# Fitting a minibinder to a bacterial DUF192 protein

How can a small protein cover a greasy surface while satisfying the polar groups around it? This site on a bacterial DUF192 domain-containing protein combines phenylalanines, leucines and a tryptophan with nearby arginines and a strand edge whose backbone offers hydrogen bonds.

Target sequence: MHTSILKKGDQILVTKVRIAKTFFERFSGLMGQKQITIEDVLVFPKCNSVHTFFMRISIDVIFVSAQGVVTQVFSNLNPWRLLLPQKKAAHCIEMPSDEASKMGISIGDSLSCEGVF

Starting binder, 73 residues: DKKEELMKLIVEEFRDLFKDEEVDEIIIDGSPSEKERLKAMKKLLEKYAKKNGISSEKVDKLMKYIDELMDLL

Backbone model:
Amino acid sequence: MHTSILKKGDQILVTKVRIAKTFFERFSGLMGQKQITIEDVLVFPKCNSVHTFFMRISIDVIFVSAQGVVTQVFSNLNPWRLLLPQKKAAHCIEMPSDEASKMGISIGDSLSCEGVF
Amino acid sequence: DKKEELMKLIVEEFRDLFKDEEVDEIIIDGSPSEKERLKAMKKLLEKYAKKNGISSEKVDKLMKYIDELMDLL
């Protein structure tokens, strides 16, 4: 399993964030989970589209530019949705519902994920 | 397994069918049951195909995968 550190400026948000690398990891994401925690936060490199088909719970989805600037935040994205390609997005992050708000993540914020963006 | 493979095929074909649409989001509305959500997906595909004149072969293939998955649930 590949992991990294997710930050907002100098603030550490997730000390051990998971990176979805394989095709299966990227396809499945958080499918089948009945509950997730901050330990389940998942970064998708080079991803501008998200689906929640077959998911059991809602999640927060954050899109960032190639430079890590937040371009969109989808709070409490329900199951059985497809977010079509987001024009300015280069990477995306999946989190537990309401976690983006708790972390203070807003459009325009600068995020970093060591080795990814 | 066959169930996971069908889930993958459905998602991939659905995503490909709508990849060039001008909307930000596609919603499959319905009850929480997976079977009812798959039925709602079929209904959406039927309306989409009729409205846009999409090739019936592409839509028929996707409908077949959905039917196969529902038979496994």

The binder's first helix lies against target F23, F27, H51, F53 and F54. Its strand pairs with the target backbone at W80, L82 and L84, its second helix covers target W80, and its third reaches target F54. All structures and binding effects here are computed, not measured. Each mutant is compared with the parent sequence, meaning the best design so far.

1. The E4M mutant, modelled with the target, is seemingly a stronger binder. In the first helix, E4 only grazes target F24, whereas methionine rests against the ring. A flexible, nonpolar side chain probably suits this aromatic patch better than a carboxylate. E4M joins the parent sequence.

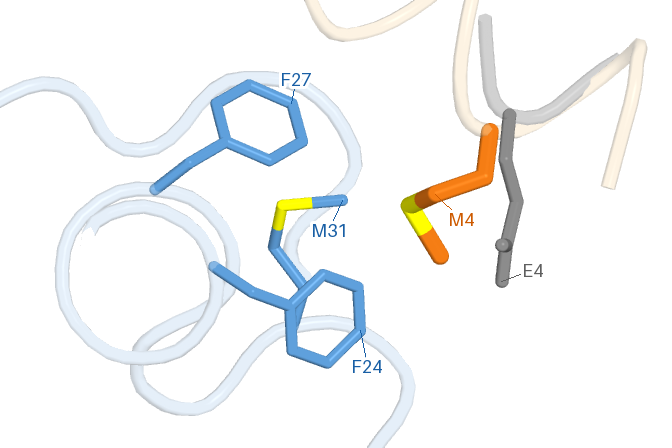
E4M beside target F24, F27 and M31, with the old side chain gray, the new one orange and target residues blue. In every panel, a dashed line is a polar contact in that particular model; the text counts only contacts that most of the models share.

2. Together, E12F and I26K make the predicted binding far inferior to that of the parent sequence. Helical E12 touches target F23, while I26 on the strand bonds to the backbone of target L82 and nestles against L82 and L84. The mutant has no reliable placement. A charge among leucines is a plausible cause, but neither swap is tested alone.

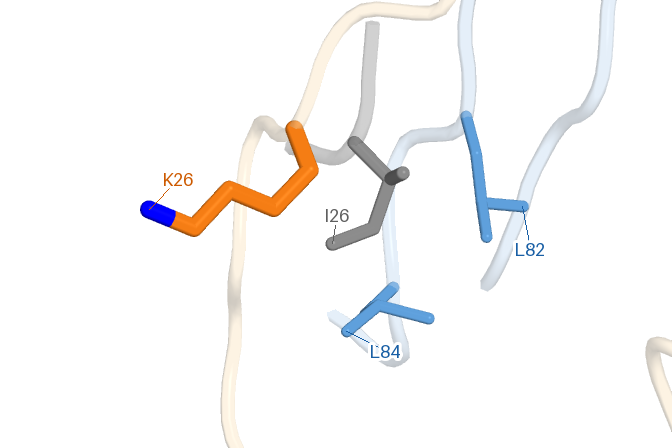
I26K with target L82 and L84.

3. E25I with I27K leaves the binder's modelled hold tighter. On the strand, I25 gives up glutamate's salt bridge to target R81 but still lies against R81 and L83, and K27 touches R81 as isoleucine did. Isoleucine at 25 may help by favoring strand geometry and suiting the neighboring leucine, though credit cannot be divided. Both swaps are carried forward.

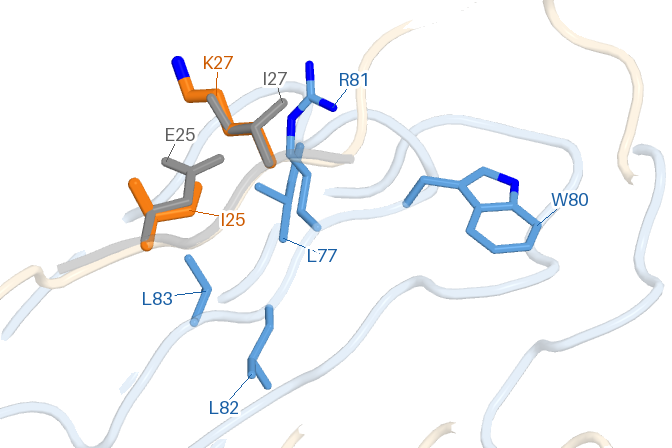
E25I and I27K near target W80, R81 and L83.

4. If R15L is introduced, binding is expected to weaken. This first-helix position still touches target L82, as binder I26 now does too, but its hydrogen bond to target S49 disappears. The extra nonpolar contact apparently does not repay that loss.

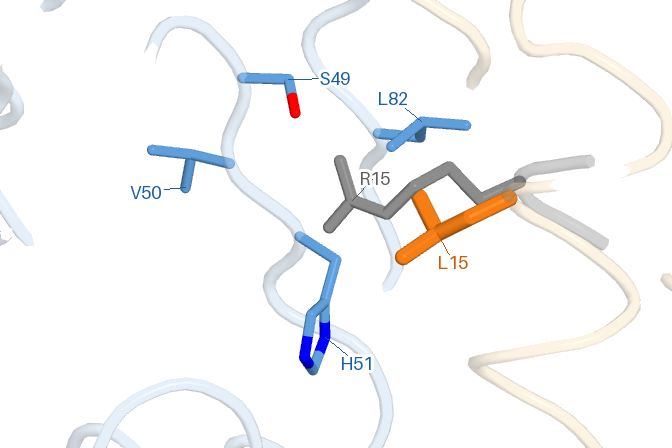
R15L among target S49, H51 and L82.

5. Predicted engagement of the target wanes sharply with I26W. Isoleucine holds a backbone bond to target L82 and leans on L84, while the mutant yields no dependable complex. The bulky indole may crowd the paired strands apart.

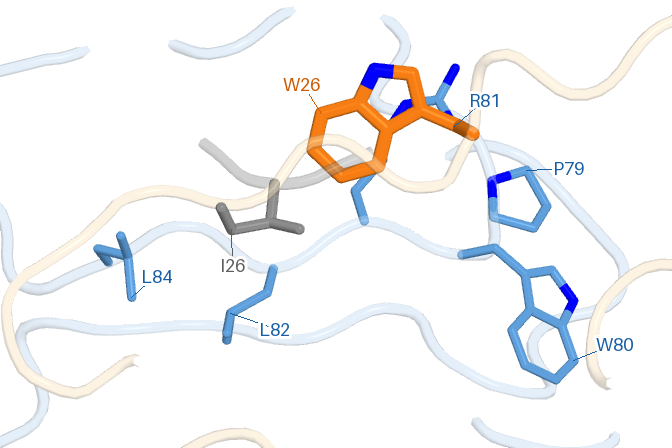
I26W overlaid on the parent's pose, near target L82 and L84.

6. D24E combined with I28M greatly weakens computed affinity. In the parent sequence, D24 and I28 bracket the strand pairing through backbone bonds to target L84 and W80, respectively. The mutant's position is uncertain. Side chains can influence backbone shape, so either swap might disturb the pairing.

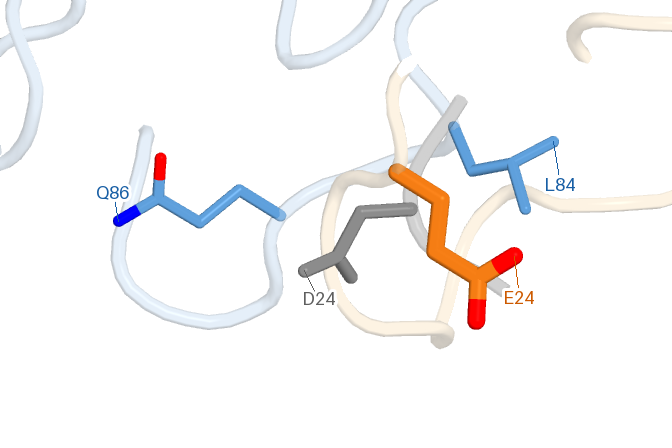
D24E beside target L84 and Q86.

7. Modelled in complex, the R37S mutant appears a much weaker binder. R37, in the second helix, lies against target W80 despite the like charge of target R81 nearby. With serine, no trustworthy arrangement emerges. Covering the indole with a long side chain probably matters more than relieving the repulsion.

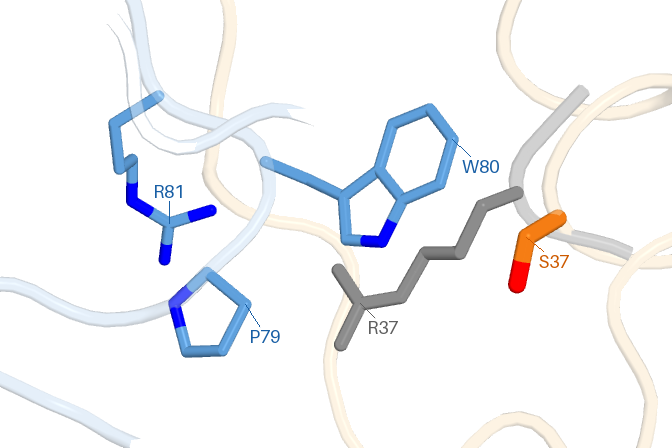
R37S superimposed on the parent's pose, with target P79, W80 and R81.

8. I25G plus I26L is predicted to make the binder far inferior to the parent sequence. The two strand isoleucines cover target R81, L83 and L84, and the mutant cannot be placed with confidence. Glycine removes a side chain and may loosen the strand, although leucine's different branching could also contribute.

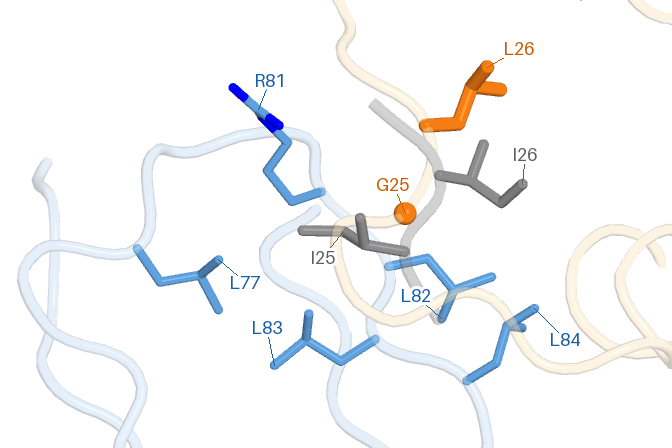
I25G and I26L along target R81, L82, L83 and L84.

9. K27R with L38G leaves the computed hold much looser. K27 touches target R81, and L38 in the second helix fits against target F54 and W80. No clear binding mode remains. Losing that leucine to helix-destabilizing glycine seems the likelier cause, but the swaps are not separated.

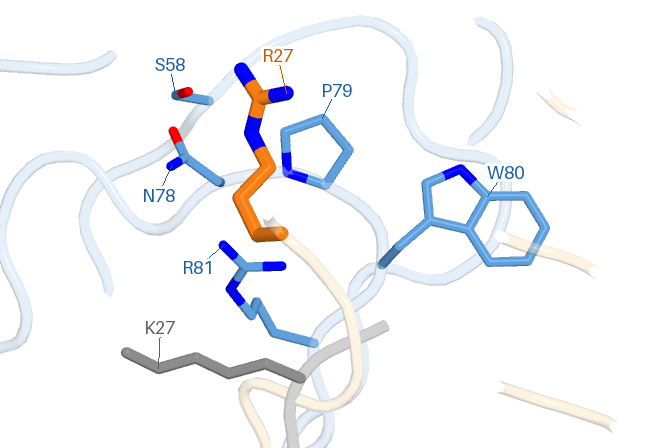
K27R laid onto the parent's pose, near target P79, W80 and R81.

10. If R15L and R37K are introduced together, binding is expected to weaken greatly. L15 still meets target L82 and K37 still meets target W80, but the bond to target S49 is gone. Since R15L alone costs less, lysine seems an imperfect substitute here, perhaps because it lacks arginine's flat end group.

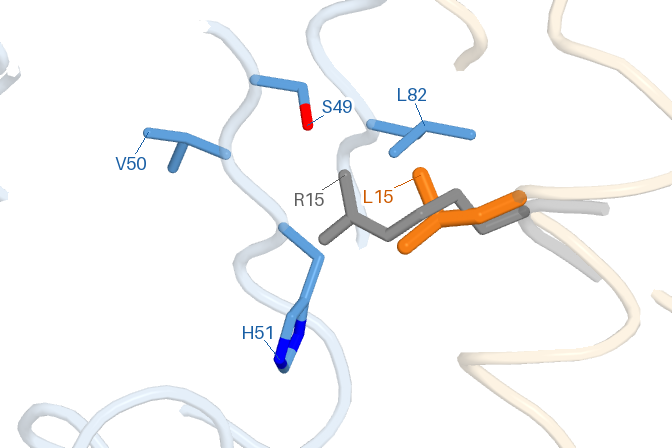
R15L with target S49, V50, H51 and L82.

11. Modelled engagement wanes in the I26V mutant. Valine keeps both the backbone bond to target L82 and the contact with L84, so the contacts alone do not explain the decline. Being one carbon smaller, it may fill the space less well.

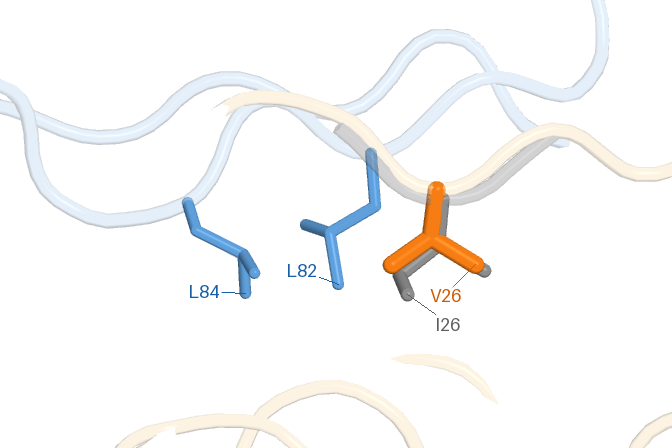
I26V next to target L82 and L84.

12. V11A paired with R37K lowers predicted affinity. V11, in the first helix, sits among target F27, H51, F53 and F54, of which alanine reaches only H51. K37 stays on target W80, near R81. Elsewhere, binder R15 loses its bond to target S49, and I26 gains contact with target L82. An underfilled aromatic pocket is a likely cost, though R37K may share the blame.

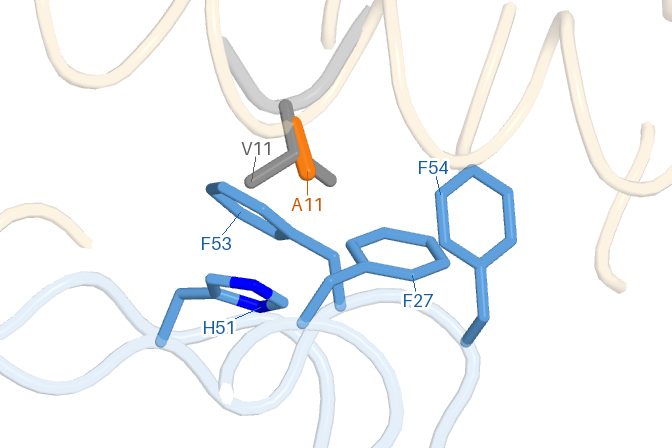
V11A among target F27, H51, F53 and F54.

13. The I25W mutant, as modelled, is a far weaker binder. Tryptophan touches target R81 and L83 just as isoleucine does, so no lost contact accounts for this. A compact, beta-branched residue may simply suit the strand better.

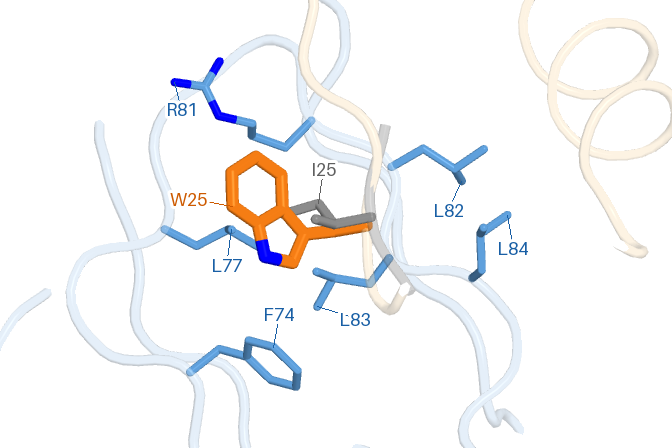
I25W near target L77, R81 and L83.

14. In predicted binding, V23L with L69H falls far below the parent sequence. Loop residue V23 only brushes target L84, while L69 in the third helix rests on target F54. The mutant finds no convincing fit. Polar histidine may disrupt the nonpolar packing, but an effect of V23L cannot be excluded.

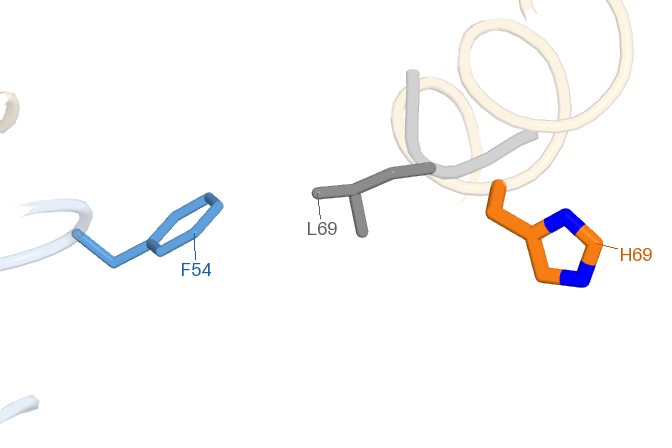
L69H overlaid on the parent's pose, beside target F54.

15. V11M with K27E leaves the predicted grip much looser. E27 gains a salt bridge to target R81, yet M11 loses target F54 while keeping F27, H51 and F53, and binder M41 slips off target W80. The new ion pair apparently cannot offset the altered packing, although neither swap is isolated.

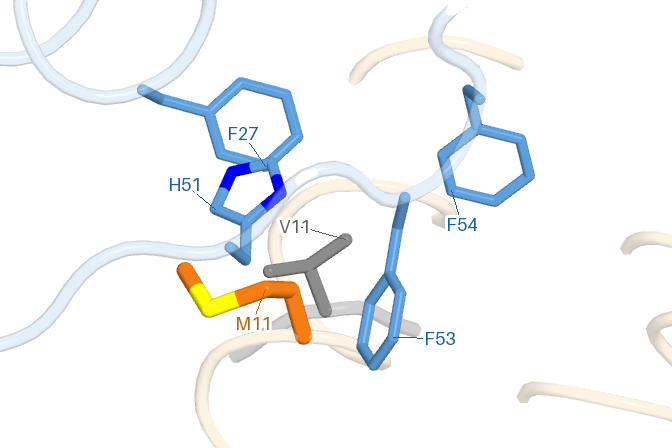
V11M with target F27, H51, F53 and F54.

16. If D29E and E34D are introduced, binding is expected to improve. In the loop, E29 preserves the salt bridge to target R81. In the second helix, E34 only skims target F54 and W80, whereas D34 settles against W80 and forms a salt bridge with target R56. That pairing plausibly helps, though either swap may contribute. Both are kept.

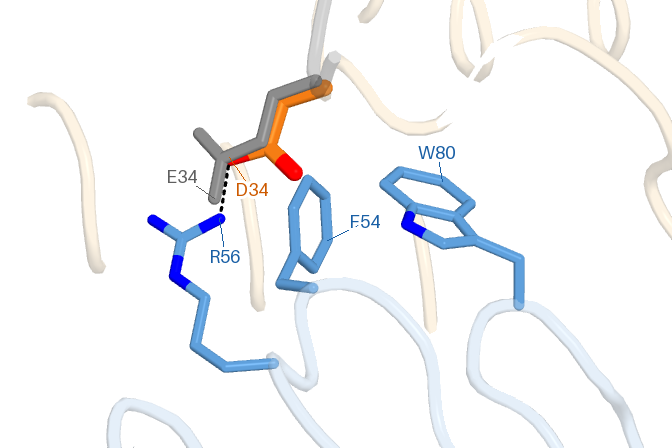
E34D beside target F54, R56 and W80.

The best design carries E4M, E25I, I27K, D29E and E34D, and is predicted to bind far better than the starting binder.

Final sequence: DKKMELMKLIVEEFRDLFKDEEVDIIKIEGSPSDKERLKAMKKLLEKYAKKNGISSEKVDKLMKYIDELMDLL

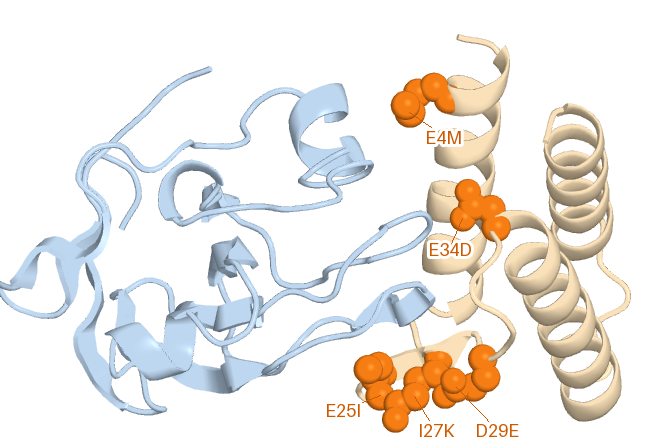
The final complex, with the target pale blue, the binder pale orange and side chains that differ from the start as orange spheres.

The predictions favor a binder that covers this target's aromatic rings with closely fitted nonpolar side chains: methionine at 4 and valine at 11, supported by M7, F14, L38, M41 and L69. They also favor backbone pairing through binder positions 24, 26 and 28, with isoleucine at both 25 and 26. Around this core, the preferred design sets R15 against target S49, R37 over target W80, and acidic residues at 29 and 34 opposite target R81 and R56.

The same predictions argue against tryptophan at binder positions 25 or 26, valine at 26, leucine at 15 and serine at 37. Paired swaps suggest, less firmly, avoiding glycine or polar residues in the nonpolar core, resizing V11, or accepting poorer packing in return for a salt bridge.